The binder covers a surface made mostly of loops, where aromatic side chains lie beside positively charged ones and a stretch of backbone is open to hydrogen bonding. This surface belongs to a TlpA family protein disulfide reductase from Comamonadaceae. All structures and effects on binding described here are a model's predictions, not measurements.

Target sequence: MNTWNRRQSLGALGACGVAALVPAFAAEPQPAFERSDWPRGTPTPKLETLNLDGQAVKLSDLKGRAVLLNFWASWCEPCRTEMPTLQGLPPLLGEDRLAVIALNFKEPPQRALRFVAQTGLTLPVWLDPLGEHARAWGVRVFPTTVLIDRQGRAHQRVRGEVDWSGNEALGWVERLIAQ

Starting design, a 77-residue minibinder: SRRARRLRRRLRRLLRRLARRYPRAIRGYGYTLSEDLDTFTVRVGADGDDMFYYVESEDPDELLAEVEAFLEAVAAA

The binder's third strand pairs with the backbone of target Arg140 and Phe142, while its second strand and second helix add side-chain contacts. Each mutant is made from the running best, initially the starting design, and compared with it.

## Mutant 1: M51R + F70K

Binder Met51, in a loop, rests against target Trp4, Val141 and Gly160, and binder Phe70, in the second helix, also meets Val141. For this variant, the predicted strength of binding shrinks sharply, and neither substitution is kept. No reliable complex emerges. Two positive charges probably suit the nonpolar valine poorly, though their effects cannot be separated.

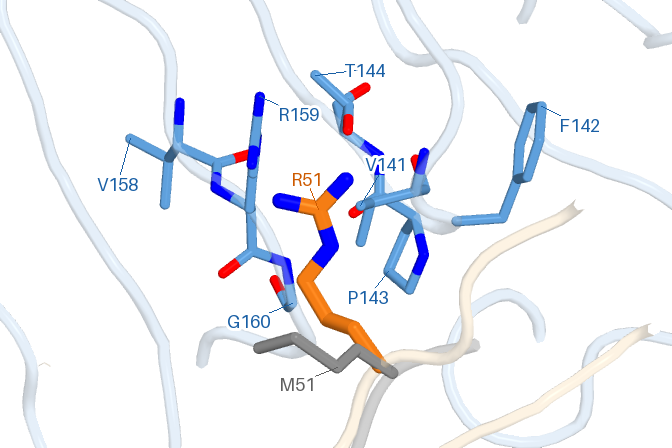
M51R overlaid on the earlier pose near target Val141 and Gly160, with the old side chain gray, the new one orange and target residues blue. In every panel, a dashed line is a polar contact in that particular model; only those that persist from model to model count as bonds in the text.

## Mutant 2: A25L + Y54R

Binder Ala25, in a loop, grazes target Arg6. Binder Tyr54, on the third strand, nestles among target Trp75, Phe105 and Phe142 and pairs with the Arg140 backbone. Should these substitutions be adopted, the target is expected to be held far more weakly, so both are dropped. The binder cannot be placed with confidence. A likely cause is trading a ring in an aromatic cluster for a charge, although Leu25 may contribute.

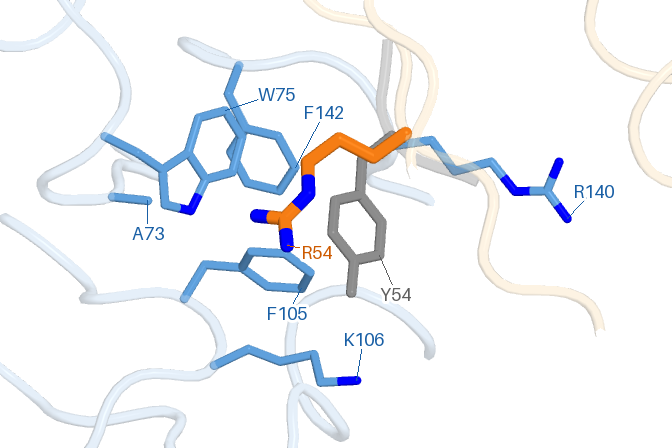
Y54R overlaid on the earlier pose, with target Trp75, Phe105 and Phe142.

## Mutant 3: Y31E + E66M

Binder Tyr31, on the first strand, has no consistent target partner, while Glu66, in the second helix, forms a salt bridge with target Arg140. The variant is predicted to bind much worse and is discarded. Its pose is uncertain. Methionine cannot replace the charge pair, but glutamate might also disturb the binder's own sheet.

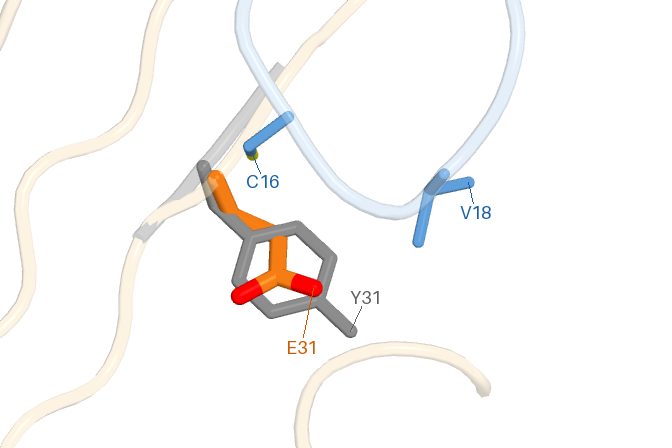
Y31E overlaid on the earlier pose, with target Cys16 and Val18.

## Mutant 4: Y31L + E66P

The same binder residues change: the unengaged Tyr31, and Glu66, partner of target Arg140. Y31L + E66P greatly weakens modelled binding, so the starting design stands. Again there is no trustworthy pose. Proline removes the charge and tends to break helices, either of which could matter, as could losing Tyr31.

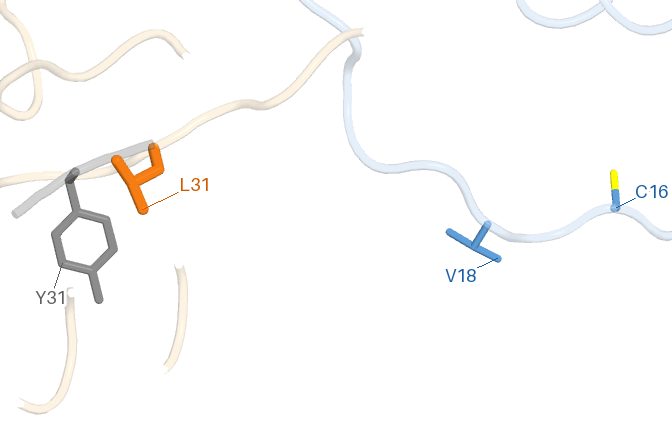
Y31L, with target Cys16 and Val18.

## Mutant 5: D50H

Binder Asp50, in a loop, forms a salt bridge with target Arg7 and touches Pro31 and Ala32. It also shares a backbone hydrogen bond with target Glu161, bringing two negative charges close. In predicted binding, D50H is an improvement, and it joins the running best.

The pose shifts, and His50 gives up the salt bridge but keeps the backbone bond to target Glu161, adding packing and a further hydrogen bond there. Binder Tyr54 now reaches target Lys106. Replacing repulsion with a hydrogen bond plausibly explains the gain.

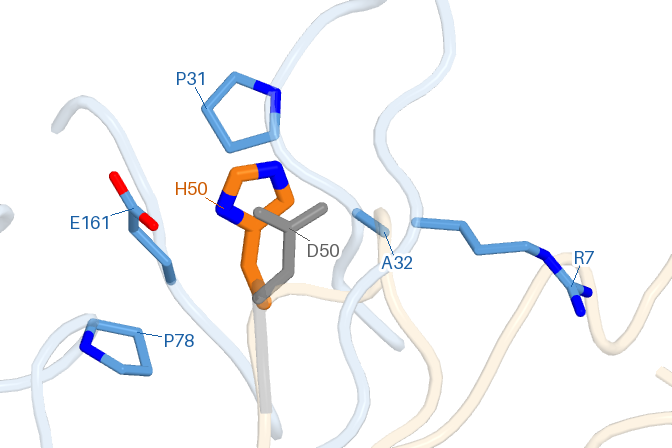
D50H, with target Arg7, Pro31, Ala32 and Glu161.

## Mutant 6: D49A + Y53L

Binder Asp49, in a loop, makes no lasting contact, and Tyr53, on the third strand, lies against target Arg140. Computed binding strength grows, and both substitutions are carried forward. Ala49 only brushes target Ala32, while Leu53 still meets Arg140. Leucine may fit the arginine's hydrocarbon stem better, but this pair alone cannot assign the credit.

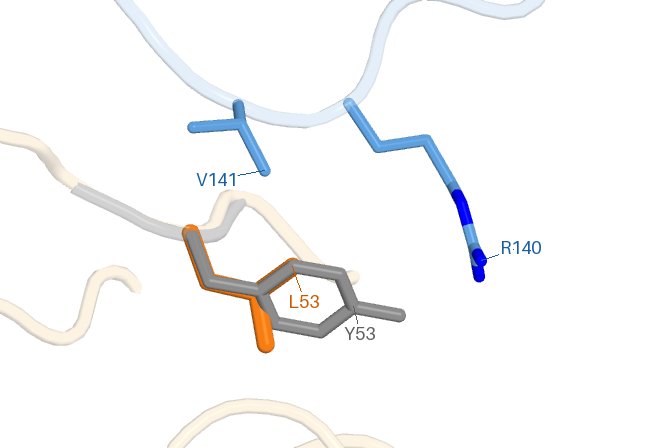
Y53L, with target Arg140 and Val141.

## Mutant 7: T32V + D47K

Binder Thr32, on the first strand, touches target Asn2, and the binder's loop residue Asp47 skims target Arg6, Arg7 and Ser9. With these substitutions, the model expects the target to be held about equally tightly, and the running best stays. In a shifted pose, both positions disengage, and binder Arg8 and Tyr31 leave target Met1 and Thr3. These contacts with the target's N-terminal segment seem to be worth little.

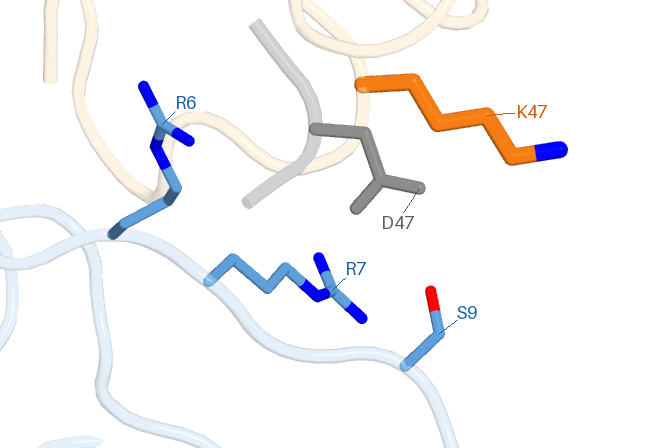
D47K, with target Arg6, Arg7 and Ser9.

## Mutant 8: R43I

Binder Arg43, on the second strand, leans on target Trp75. Predicted target engagement is comparable to the running best, so R43I is not retained here. Ile43 still meets the tryptophan, though the pose moves and contacts with target Met1 and Thr3 lapse. Nonpolar bulk apparently serves as well as arginine.

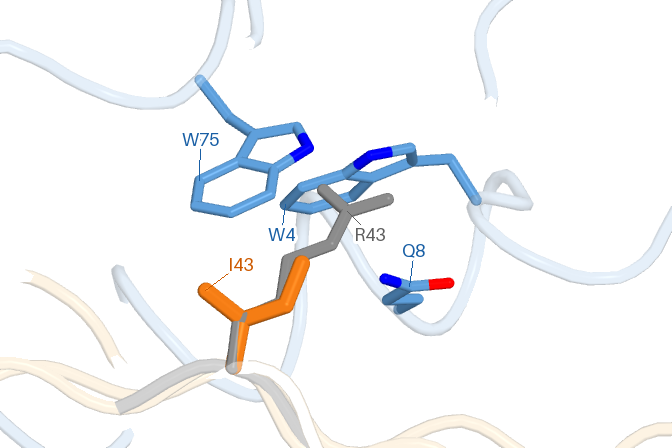
R43I, with the old binder overlaid on the new pose near target Trp4, Gln8 and Trp75.

## Mutant 9: Y31H

In the running best, binder Tyr31 touches target Thr3 and pairs with its backbone. The Y31H variant is predicted to bind worse and is set aside. The binder shifts, losing its hold on target Met1, Asn2 and Thr3. Similar losses carry no apparent cost in mutant 7, so the contacts do not explain this result.

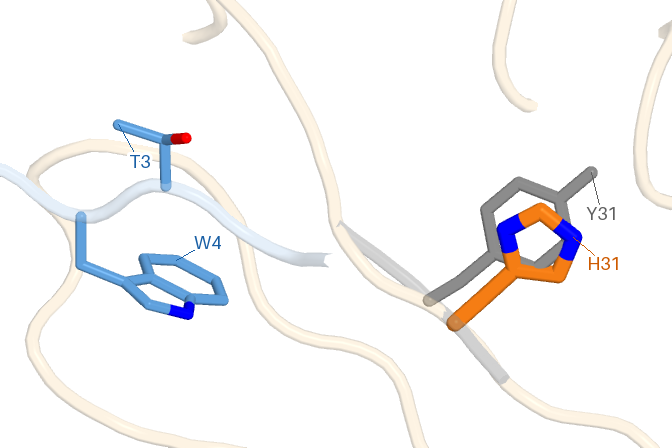
Y31H, with target Thr3 and Trp4.

## Mutant 10: M51R + F52H

Binder Met51 contacts target Val141 and Gly160. Its neighbour Phe52, on the third strand, meets target Trp4, Trp75 and Pro78 and pairs with the Phe142 backbone. M51R + F52H weakens computed binding and is not kept.

Arg51 retains target Val141, loses Gly160 and gains a salt bridge with Glu34. His52 keeps the phenylalanine's partners, while contacts along the target's N-terminal segment rearrange. More polar side chains probably suit this greasy patch less well, even with an added salt bridge.

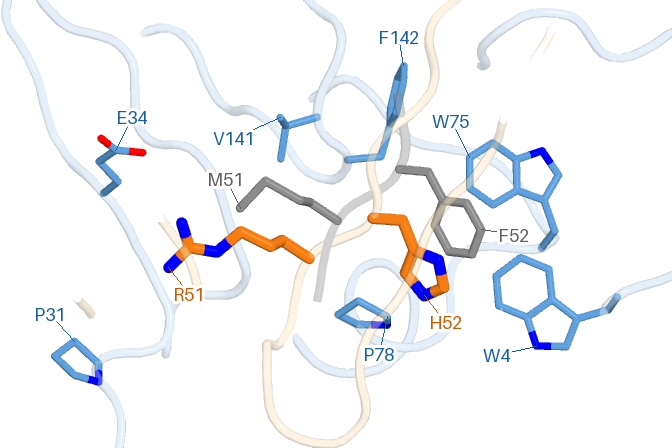
M51R + F52H, with target Glu34, Trp75, Pro78 and Val141.

## Mutant 11: P23D + E56Y

Binder Pro23, in a loop, has no regular target contact, whereas Glu56, on the third strand, forms a salt bridge with target Lys106. In modelled binding, this pair is a large step backward and is dropped. The binder docks differently, with Tyr56 against target Trp75, Phe105, Lys106 and Phe142 and bonded to the Arg140 backbone. Those are the usual partners of binder Tyr54, suggesting that a competing tyrosine pulls the strand out of register, although Asp23 is not tested separately.

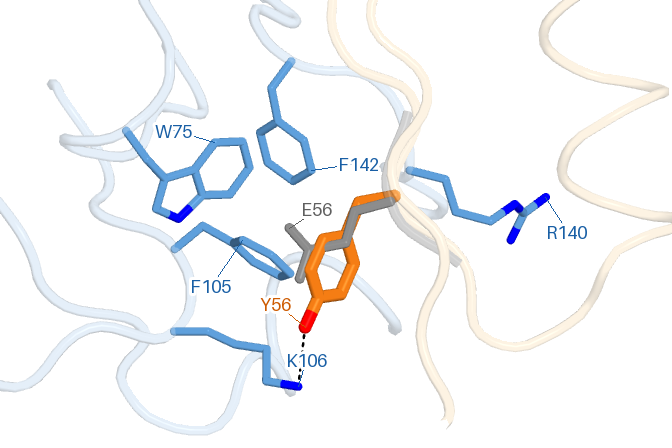
E56Y, with the old binder overlaid on the new pose near target Trp75, Phe105 and Lys106.

## Mutant 12: Y31S + Y54D

Binder Tyr31 pairs with target Thr3, and binder Tyr54 sits among target Trp75, Phe105, Lys106 and Phe142. Predicted binding strength falls steeply, leaving the running best unchanged. The pose shifts and Ser31 disengages. Asp54 keeps its backbone bond but loses target Trp75 and Lys106. Together with mutant 2, this suggests that the cluster wants a ring, though neither mutant isolates position 54.

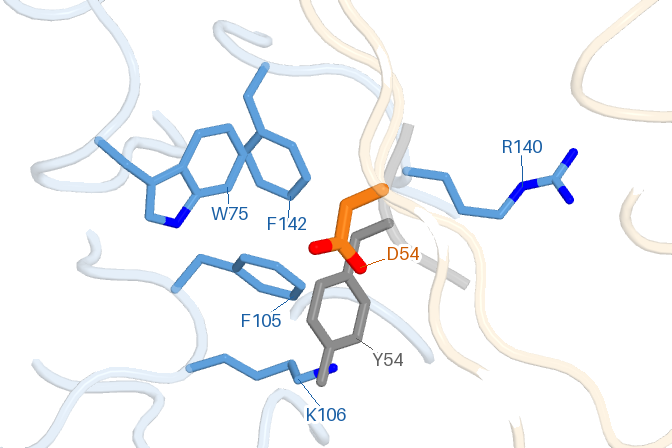
Y54D, with target Trp75, Phe105, Lys106 and Phe142.

## Mutant 13: Y31F + F52Y

Binder Tyr31, beside target Thr3, loses a hydroxyl, while binder Phe52, against target Trp4, Trp75 and Pro78, gains one. Should both be adopted, the predicted grip stays about the same, so the running best stands. Phe31 only skims target Thr3 and Trp4. Tyr52 keeps the old contacts and adds target Cys76. Preserving both rings probably accounts for the tolerance.

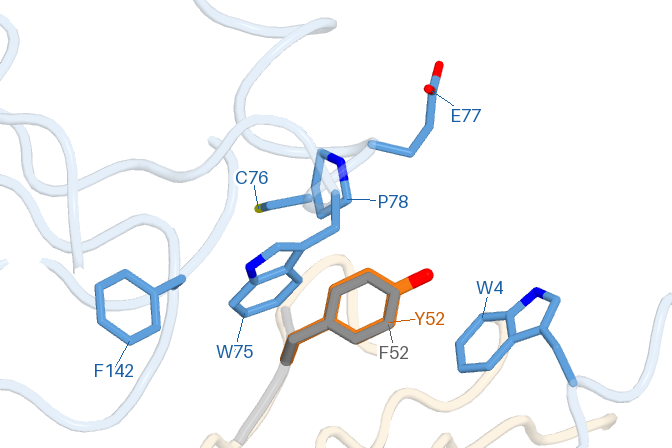
F52Y, with target Trp4, Trp75, Cys76 and Pro78.

## Mutant 14: R43A

Binder Arg43, lying against target Trp75, is trimmed to alanine. Computed target engagement is reduced, and the substitution is rejected. Ala43 still touches the tryptophan, but binder His50 loses its packing against target Glu161. Since isoleucine is tolerated here, lost bulk is a likelier cause than lost charge.

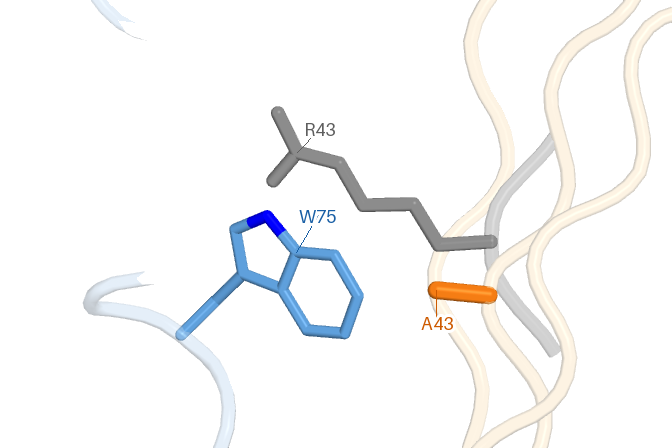
R43A, with target Trp75.

## Mutant 15: L33N

Binder Leu33, on the first strand, shares a backbone hydrogen bond with target Met1. The L33N variant is expected to bind worse and is left behind. As the pose shifts, that bond disappears, along with the one between binder Tyr31 and target Thr3. Backbone bonds need no particular side chain, so asparagine may act indirectly by unsettling the strand.

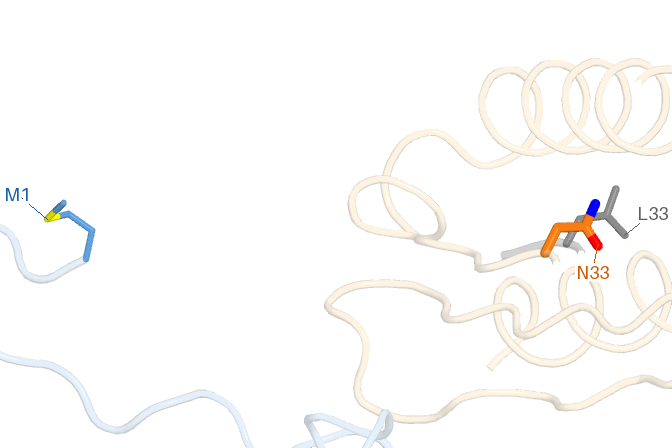
L33N, with target Met1.

## Mutant 16: L37G + R43I

Binder Leu37, in a loop, has no stable target contact, and binder Arg43 rests on target Trp75. L37G + R43I improves predicted binding and becomes the running best. Gly37 stays unengaged, Ile43 keeps the tryptophan contact, and binder Arg8 leaves target Met1, none of which explains the gain. Because R43I alone is neutral, glycine may help the loop turn, either independently or in concert with isoleucine.

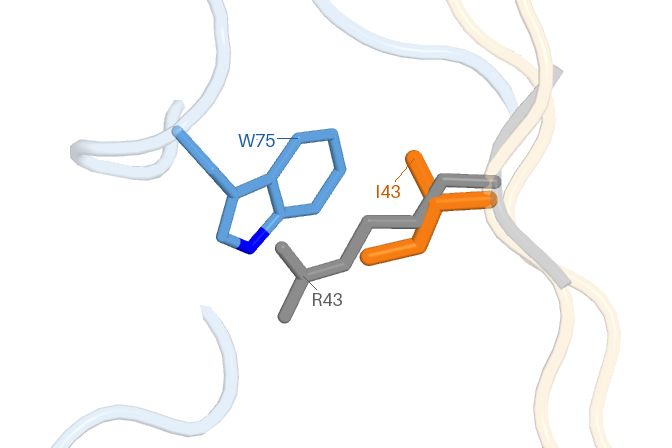
R43I, with target Trp75.

## Mutant 17: F52Q + L53Y

Binder Phe52 lies against target Trp75 and Pro78, and binder Leu53 against target Arg140. In computed binding, this pair is a major setback and is not kept. Gln52 holds its backbone bond but loses the tryptophan. In the shifted pose, Tyr53 touches target Arg140 and Val141, while binder Phe70 loses that valine. Either lost nonpolar contact could be responsible.

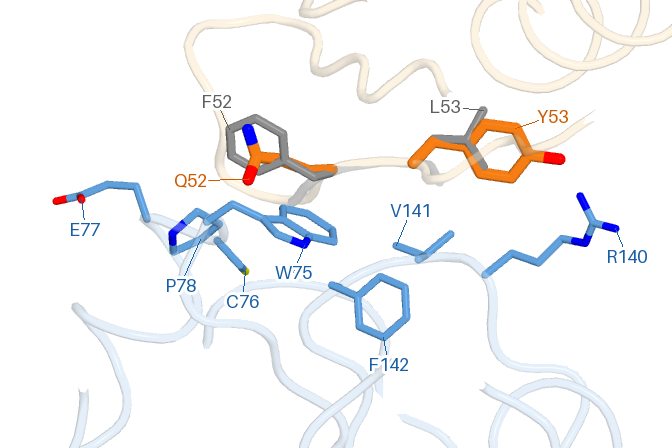
F52Q + L53Y, with target Trp75, Pro78, Arg140 and Val141.

## Mutant 18: L53Y

Binder Leu53, against target Arg140, returns to tyrosine with no accompanying change. Predicted binding strength drops sharply, so leucine stays. Tyr53 gains a hydrogen bond to the arginine, yet the pose shifts and binder Phe70 again parts from target Val141. The larger ring may crowd the helix away. This supports a role for leucine in mutant 6 and means that mutant 17 reveals little about glutamine.

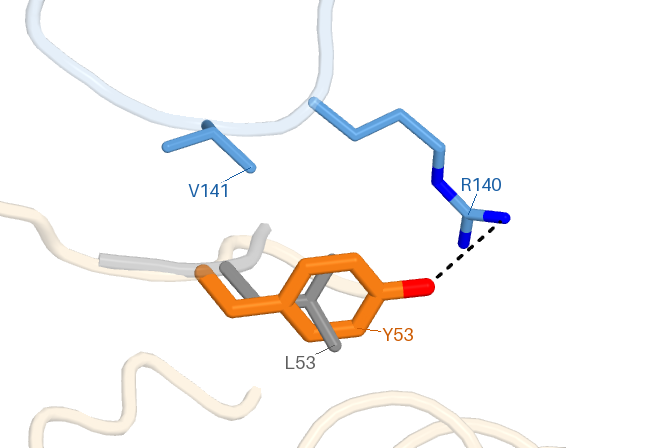
L53Y, with target Arg140 and Val141.

## What this target wants

The overall best is mutant 16, which carries L37G + R43I + D49A + D50H + Y53L and is predicted to bind far better than the starting design, with a confidently modelled interface.

Final sequence: SRRARRLRRRLRRLLRRLARRYPRAIRGYGYTLSEDGDTFTVIVGADGAHMFLYVESEDPDELLAEVEAFLEAVAAA

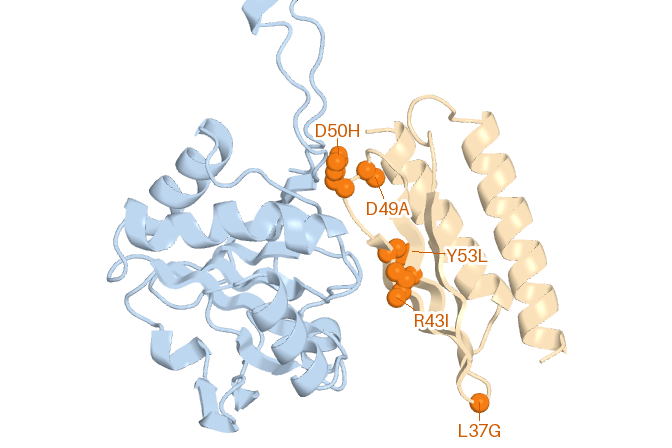
The whole final complex, with the target pale blue, the binder pale orange and side chains that differ from the start as orange spheres.

The predictions favor a binder strand that pairs with the backbone of target Arg140 and Phe142 and carries aromatic rings at positions 52 and 54. Phenylalanine, or apparently tyrosine, at 52 covers target Trp75 and Pro78, while Tyr54 fills the cluster around target Phe105. Between them, leucine is preferred to tyrosine at 53. Binder position 50 does better with histidine than with an acid facing target Glu161, and position 43 seems to need bulk against target Trp75.

With less certainty, because the evidence comes from paired substitutions, the predictions favor nonpolar binder Met51 and Phe70 around target Val141, and acidic binder Glu56 and Glu66 opposite target Lys106 and Arg140. Away from the main interface, they support keeping binder Gly37, Leu33 and a tyrosine or phenylalanine at 31.

They argue against charges in the nonpolar patches, a competing aromatic ring at binder position 56, and any new hydrogen bond or salt bridge gained at the expense of the surrounding packing.